A binder for this site on the archaeal sulfur reduction protein DsrE has to settle onto a surface crowded with charge. Lysines, arginines, aspartates and glutamates are spread over helices, strands and loops, with a few glycines and greasy side chains between them. Charged groups are comfortable in water, and anything that covers them must repay the cost of pushing that water away.

The target sequence was: MQTRFKKLSEASNQKSLGLLFFSGPYQSQAPETACKIANAALDKGYKVQIFLYMDAANCVLENQKEIHGIFNIGSAFEKLVERGVLIRVCNLCLSVRGTAKQMMKRKSDIGGRIKRAGTPDLSKIIQETDKFLVIY

The starting binder was this nanobody, numbered sequentially rather than by an antibody scheme: EVQLVESGGGLVQAGGSLRLSCAASGFTFKYNPAYWYRQAPGKEREWVAAIYLSGSTVYADSVKGRFTISRDNSKNTVYLQMNSLKPEDTAVYYCNVLALTDSYTLVNYWGQGTQVTVSS

Computed backbone of the complex, before any changes:
Amino acid sequence: MQTRFKKLSEASNQKSLGLLFFSGPYQSQAPETACKIANAALDKGYKVQIFLYMDAANCVLENQKEIHGIFNIGSAFEKLVERGVLIRVCNLCLSVRGTAKQMMKRKSDIGGRIKRAGTPDLSKIIQETDKFLVIY
Amino acid sequence: EVQLVESGGGLVQAGGSLRLSCAASGFTFKYNPAYWYRQAPGKEREWVAAIYLSGSTVYADSVKGRFTISRDNSKNTVYLQMNSLKPEDTAVYYCNVLALTDSYTLVNYWGQGTQVTVSS
Repeated sequence: MQTRFKKLSEASNQKSLGLLFFSGPYQSQAPETACKIANAALDKGYKVQIFLYMDAANCVLENQKEIHGIFNIGSAFEKLVERGVLIRVCNLCLSVRGTAKQMMKRKSDIGGRIKRAGTPDLSKIIQETDKFLVIY
Repeated sequence: EVQLVESGGGLVQAGGSLRLSCAASGFTFKYNPAYWYRQAPGKEREWVAAIYLSGSTVYADSVKGRFTISRDNSKNTVYLQMNSLKPEDTAVYYCNVLALTDSYTLVNYWGQGTQVTVSS
């Protein structure tokens, strides 16, 4: 008998969600909406992945200032990581914006759940999740 | 390689209690979410409970208030305390983790399951 129980999940009842959006922190409601959707999915047992594309790559930059009355995007994404969300950050997007080095030195990445990524990783998320949402 | 071994299943009378355990090797529960699922005969596998990196927990509506998921990081083990058991809880219970491999590929790992049978 093989005791190996490793397999990639293709089960329809795994409850997995992929999210994609493009707007940076404080540019639109998309980052806040993504956080709210992710938390609601986690509350229902979903496994959640987020791909941060274009300006959205900046959502996970550290040291975003806490200001009363403003939903802090950086803190919200840190809390998602604490819940086990896998965040894929477009590496090219960081590079052309000059922020890739800041991402290499993150202190808040618990368990290695914030990873620089490319479009092949986005394709994988789309193929592997039971539900996939694009947030504008 | 990740391996998960469930234990603690058995036959119990309605209203009774059982504690399931899931011991892991090649994987650390401290830094990864963990889940319990169950599969009743003739039905699809369904989610039961999750415990997150922060220690926060969430439950399916059908088990809220009766089941408690917990984690002992020193033993690298996740538990499911099942109280006030009902015949409808009869199922094979599976431990599940979602782990990131060295190549940054996300992989689901499953145990082989432990049978829980609740008689009326």

Every structure and outcome here was computed, and nothing was measured at the bench. Each variant carried several binder mutations and was compared with the best design so far, from which it was made.

Asn32Lys with Thr105Leu was predicted to weaken binding greatly. Asn32, in the binding loop CDR1, had hydrogen-bonded to target Arg113, while Thr105 in CDR3 only grazed target Lys124. The variant could not be placed reliably on the target. Lysine cannot accept a hydrogen bond from arginine and would repel it, a plausible cause, though the leucine may have contributed. Neither mutation was kept.

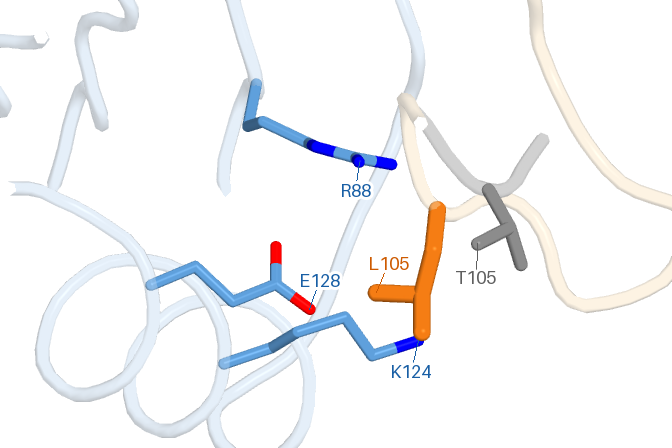
Thr105Leu is overlaid on the earlier pose near target Arg88, Lys124 and Glu128, with the old side chain gray, the new one orange and target residues blue. Dashes in these pictures mark polar contacts in a single prediction; a bond that most other predictions lack is treated as absent in the text.

With Pro33Tyr, Val58Met, Asn96Thr and Tyr109Trp in place, predicted binding fell steeply. Pro33 in CDR1 had rested on target Gly84, Val58 in CDR2 had touched target Asp43, and Asn96 in CDR3 had hydrogen-bonded to target Lys47. Binder Tyr109 had no lasting contact. No convincing complex emerged, perhaps because the larger side chains crowded the interface, and the starting design stayed.

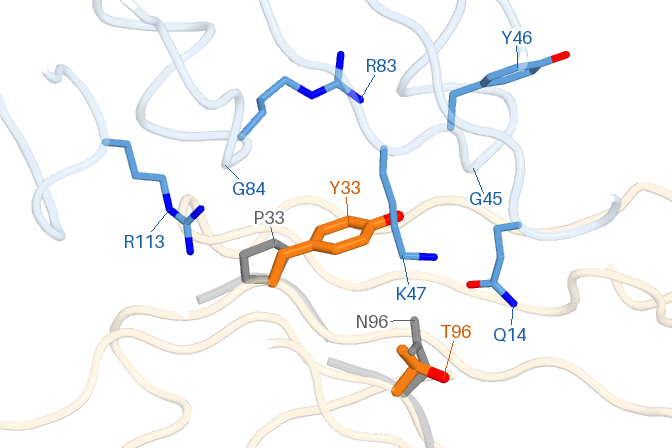
Pro33Tyr and Asn96Thr are overlaid on the earlier pose near target Gln14, Lys47 and Gly84.

For the Ser54Gly and Leu100Ile variant, expected binding was far weaker than the starting design's. Ser54 in CDR2 had shared a backbone hydrogen bond with target Glu82, and Leu100 in CDR3 had leaned on target Lys115. Glycine could have loosened its loop, and isoleucine, which branches closer to the backbone, may have fitted poorly. With no dependable structure, the cause stayed open, and both mutations were dropped.

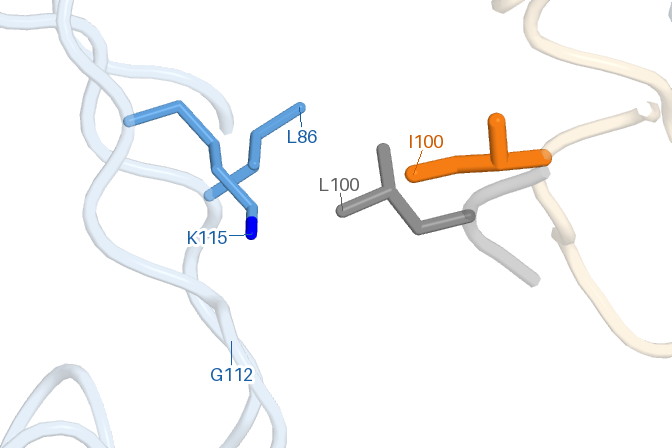
Leu100Ile is overlaid on the earlier pose near target Leu86, Gly112 and Lys115.

The binder with Tyr52Phe and Asn96Leu was predicted to bind far more avidly than the starting design, and became the best design so far. In CDR2, Phe52 gave up tyrosine's hydrogen bond to the backbone of target Leu42 but still lay against that residue and target Arg83. Leu96 traded a hydrogen bond with target Lys47 for packing against target Gln14.

The nanobody also shifted. Its framework Trp47 reached target Asp43 and its Leu100 reached target Gly112, while its Pro33 and Tyr35 left target Gly84 and Lys47. A buried hydrogen bond does not always repay the loss of water, so nonpolar groups may have allowed a better fit, though neither mutation could be credited alone.

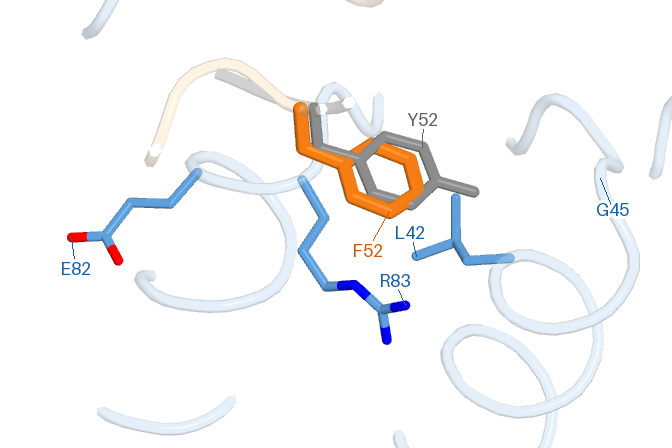
Tyr52Phe is shown with target Leu42, Gly45, Glu82 and Arg83.

The computed affinity of the Ser54Tyr and Val58Ala variant came out far behind the best design so far, and it was discarded. The original CDR2 residues had met the backbone of target Glu82 and touched target Asp43, respectively, but the variant's position was uncertain. Alanine may have been too short to maintain valine's packing, although the tyrosine's effect could not be separated out.

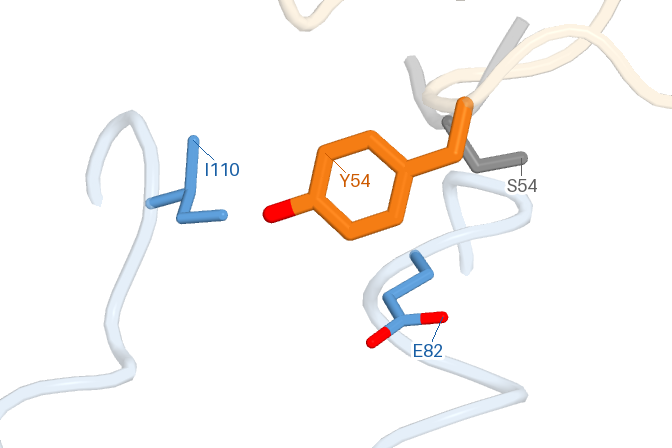
Ser54Tyr is shown with target Glu82 and Ile110.

Together, Thr28Ser, Asn32Gln, Ser54Tyr and Leu106Tyr strengthened predicted binding, and all were carried forward. In CDR1, position 28 remained without a regular partner, and Gln32 preserved the hydrogen bond to target Arg113. Tyr54 exchanged serine's backbone bond for packing across target Glu82, Asp109 and Ile110. In CDR3, Leu106 had touched target Gln49 and Leu86, whereas Tyr106 lay against target Gly84 and Leu86 and hydrogen-bonded to the Gly84 backbone and to Arg113. Binder Leu100 also gained contact with that arginine.

Tyrosine offers a broad ring with a polar tip, which may suit such a mixed surface. Ser54Tyr had now appeared in both a losing and a winning variant, a reminder that a group's result says little about any one member.

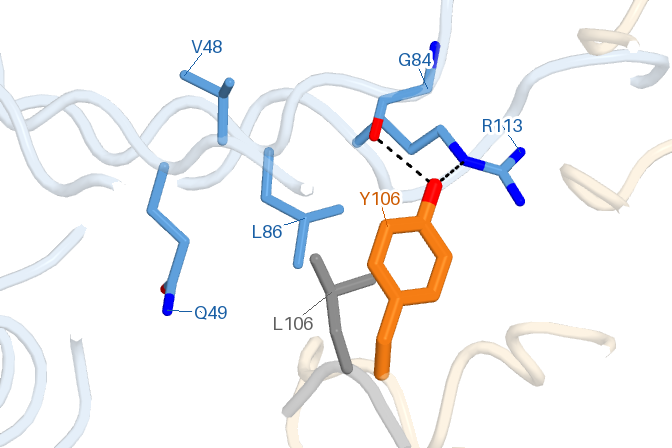
Leu106Tyr is shown with target Gln49, Gly84, Leu86 and Arg113.

With Tyr104Asp and Val107Leu in CDR3, modelled binding stayed about level. Asp104 retained tyrosine's backbone hydrogen bond with target Arg88 and its packing against target Gly112 and Lys115, and added a salt bridge to that lysine. Binder position 107 lost a glancing contact with target Lys7. The salt bridge may have earned little because water competes well for surface charges. The pair was not adopted.

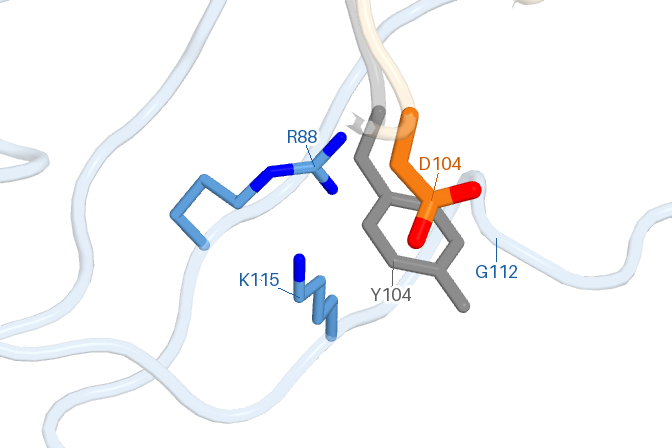
Tyr104Asp is shown with target Arg88, Gly112 and Lys115.

For the Leu53Trp and Tyr54Phe variant, expected binding was much weaker than that of the best design so far. Leu53 in CDR2 had bonded backbone to backbone with target Glu82 while nestling among target Glu82, Ile110 and Arg113, with binder Tyr54 packed alongside. Tryptophan may have been too bulky there, and the lost tyrosine hydroxyl may also have mattered. The variant found no clear binding position and was dropped.

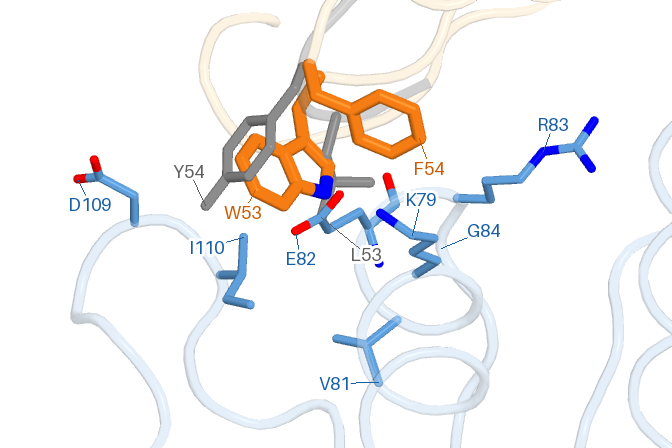
Leu53Trp and Tyr54Phe are overlaid on the earlier pose near target Glu82, Asp109 and Ile110.

The binder with Tyr31Trp and Leu96His was predicted to bind far less avidly, and was set aside. Tyr31 in CDR1 had packed against and hydrogen-bonded to target Asp109. Tryptophan lay on target Ile110 instead, keeping the backbone bond with target Arg113. His96 only brushed target Gln14 and Lys47, where leucine had packed against the glutamine. Binder Tyr104 and Tyr106 also lost their packing with target Gly112 and Gly84, suggesting that the disturbance spread.

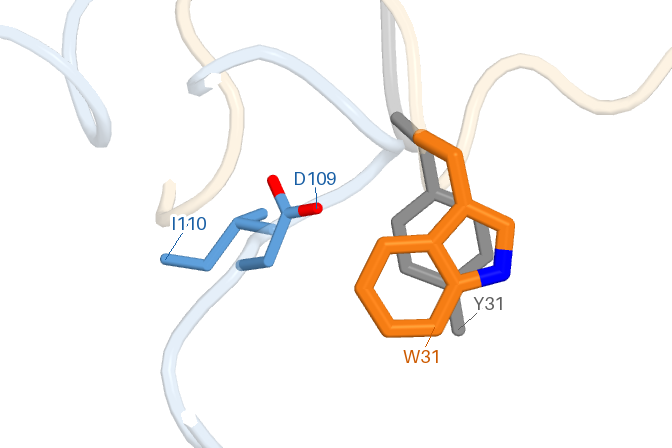
Tyr31Trp is shown with target Asp109 and Ile110.

The computed affinity of the Phe52Tyr and Tyr106Leu variant came out far behind, so neither reversion was kept. The first restored a hydroxyl to the ring beside target Leu42 and Arg83, and the second removed the side chain that had hydrogen-bonded to target Gly84 and Arg113. No trustworthy complex resulted, implying that at least one of these residues had become important.

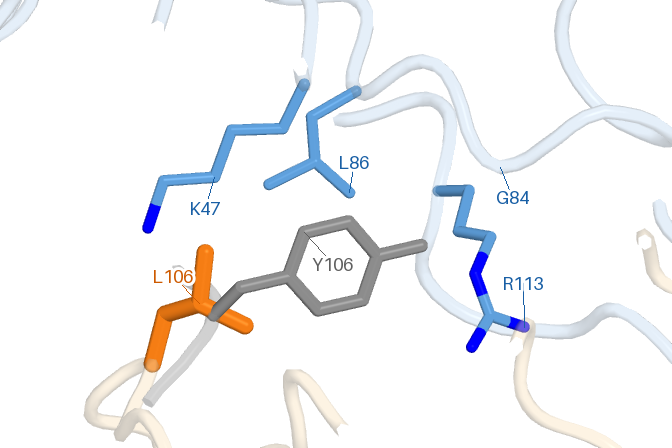
Tyr106Leu is overlaid on the earlier pose near target Gly84, Leu86 and Arg113.

Tyr59Phe, Ser103His, Tyr104Leu and Tyr106Ser sharply weakened predicted binding and were discarded. Tyr59 in CDR2 and Ser103 in CDR3 had merely skimmed target Asp43 and Arg88, but the other tyrosines had covered target Gly112, Lys115, Gly84 and Leu86. The variant's placement was unresolved. Since position 104 had already tolerated losing its ring, shrinking Tyr106 seemed the likelier cause.

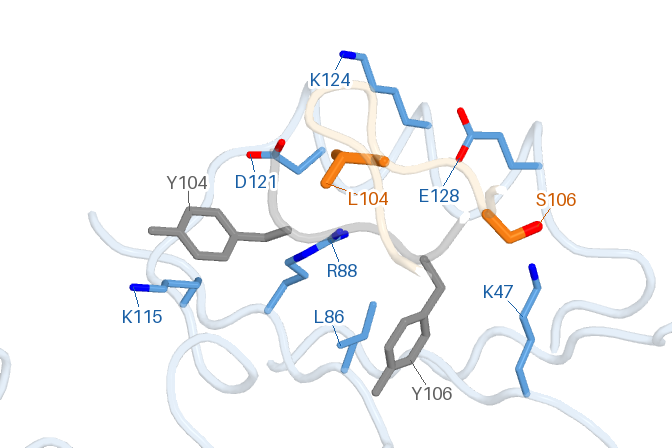
Tyr104Leu and Tyr106Ser are overlaid on the earlier pose near target Leu86, Arg88 and Lys115.

With Leu96Ile and Leu100Asn in place, modelled binding fell a long way. Leu96 had rested on target Gln14, and Leu100 on target Leu86, Gly112 and Arg113. Isoleucine changed the shape of one packing group and asparagine made the other polar. Either might explain why no reliable fit was found, and both leucines stayed.

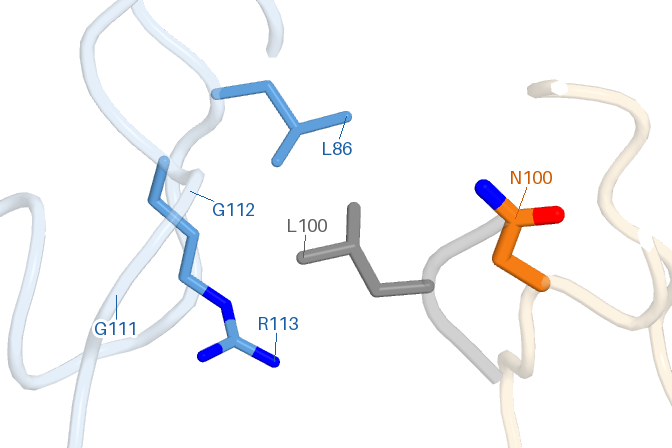
Leu100Asn is overlaid on the earlier pose near target Leu86, Gly112 and Arg113.

For the Leu53Phe and Val58Thr variant, expected binding was far weaker, and it was not retained. Phenylalanine, like tryptophan before it, may have overfilled the space among target Glu82, Ile110 and Arg113. Threonine put a hydroxyl in place of a valine methyl near target Asp43. Without a credible complex, the effects could not be told apart.

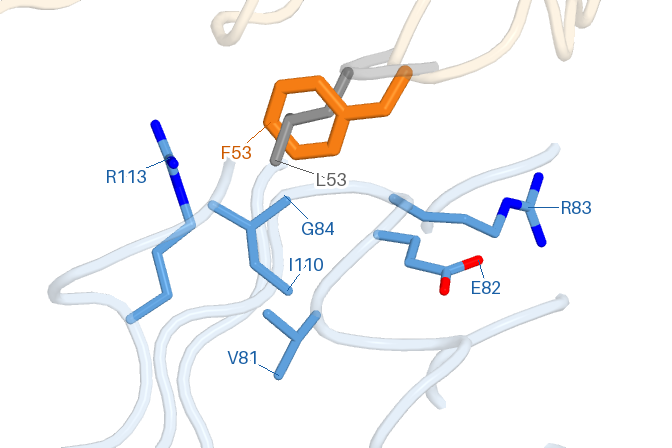
Leu53Phe is overlaid on the earlier pose near target Glu82, Ile110 and Arg113.

The binder with Tyr35Phe, Val58Ala, Tyr59Arg and Leu96Thr was predicted to bind much less avidly, and was rejected. Target Gln14 had been held by a hydrogen bond from Tyr35 in CDR1 and by packing from Leu96, and the mutations probably undermined both. Binder Val58 and, faintly, Tyr59 had touched target Asp43. The variant had no well-defined pose to show which change mattered.

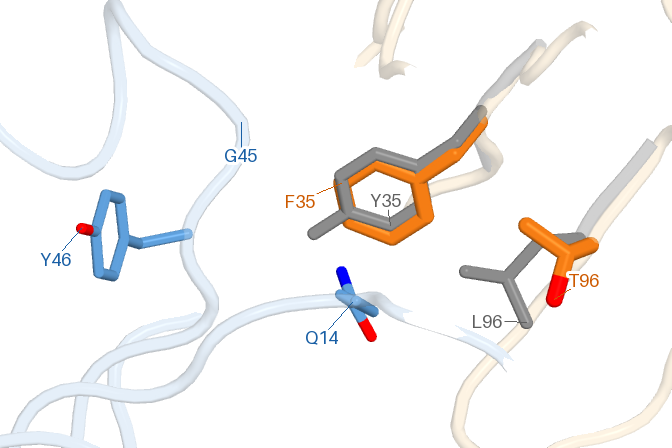
Tyr35Phe and Leu96Thr are overlaid on the earlier pose near target Gln14, Gly45 and Tyr46.

The computed affinity of the Gln32Leu, Tyr54Arg, Ser56Asp and Leu96Ile variant came out far behind, leaving the best design so far unchanged. Leucine could not supply glutamine's hydrogen bond to target Arg113, arginine replaced the ring lying across target Glu82, Asp109 and Ile110, and isoleucine reshaped the group facing target Gln14. Ser56 in CDR2 had hardly reached target Arg83. No secure placement emerged, despite the new positive charge near acidic target residues.

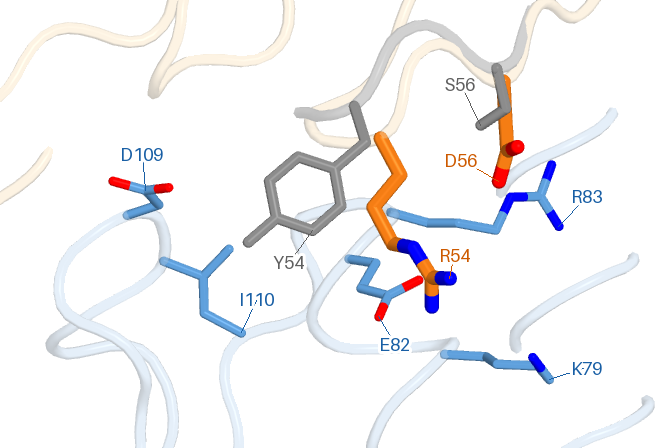
Tyr54Arg and Ser56Asp are overlaid on the earlier pose near target Glu82, Arg83, Asp109 and Ile110.

Phe29Ile with Ser103Asp strengthened predicted binding, and both were kept. Position 29 in CDR1 had no persistent target contact before or after, and position 103 swapped a faint touch on target Arg88 for one on target Lys115. Binder Tyr54 gained a hydrogen bond to target Asp109, while binder Leu100 slipped off target Leu86 and Gly112. Aspartate may have suited its positively charged surroundings, but the contacts did not clearly explain the gain.

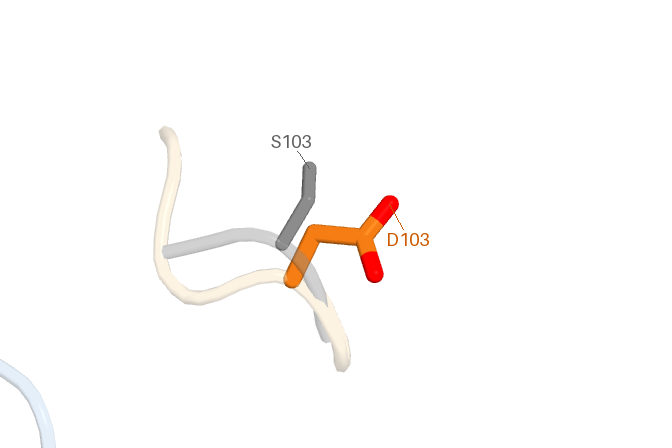
Ser103Asp is shown with no target residue close enough to be drawn.

That variant was the best overall, with a confidently modelled interface and predicted binding far stronger than at the start. It carried Thr28Ser, Phe29Ile, Asn32Gln, Tyr52Phe, Ser54Tyr, Asn96Leu, Ser103Asp and Leu106Tyr.

Its sequence was: EVQLVESGGGLVQAGGSLRLSCAASGFSIKYQPAYWYRQAPGKEREWVAAIFLYGSTVYADSVKGRFTISRDNSKNTVYLQMNSLKPEDTAVYYCLVLALTDDYTYVNYWGQGTQVTVSS

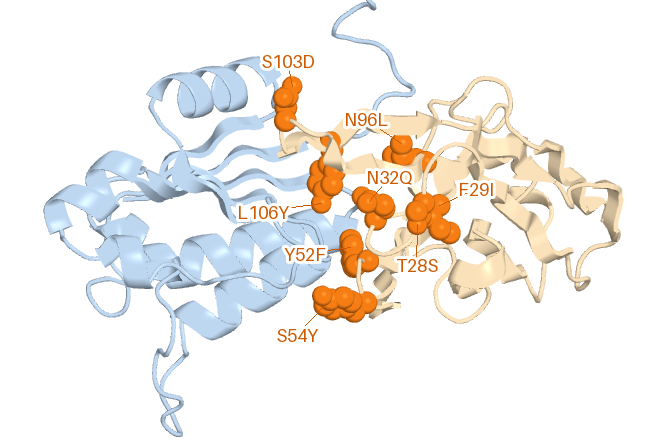
The final complex is shown with the target pale blue, the binder pale orange and the side chains that differ from the start as orange spheres.

For all the charge on this target, the predictions favored mostly uncharged packing groups and well-placed hydrogen bonds. In CDR2, that meant phenylalanine at 52 against target Leu42 and Arg83, leucine at 53 and tyrosine at 54 around target Glu82 and Ile110, and valine at 58 beside target Asp43. In CDR3, it meant leucines at 96 and 100 against target Gln14 and Arg113, and tyrosine at 106 linking target Gly84, Leu86 and Arg113. Position 104 kept its backbone bond as either tyrosine or aspartate. In CDR1, the favored design held tyrosines at 31 and 35 and an amide at 32 to engage target Arg113.

The predictions disfavored variants with aromatic bulk at 53, replacements for valine at 58 or leucine at 96 and 100, smaller side chains at 106, or no amide at 32, and an added salt bridge brought no evident reward. Because the mutations always came in groups, each single-position preference remained an inference.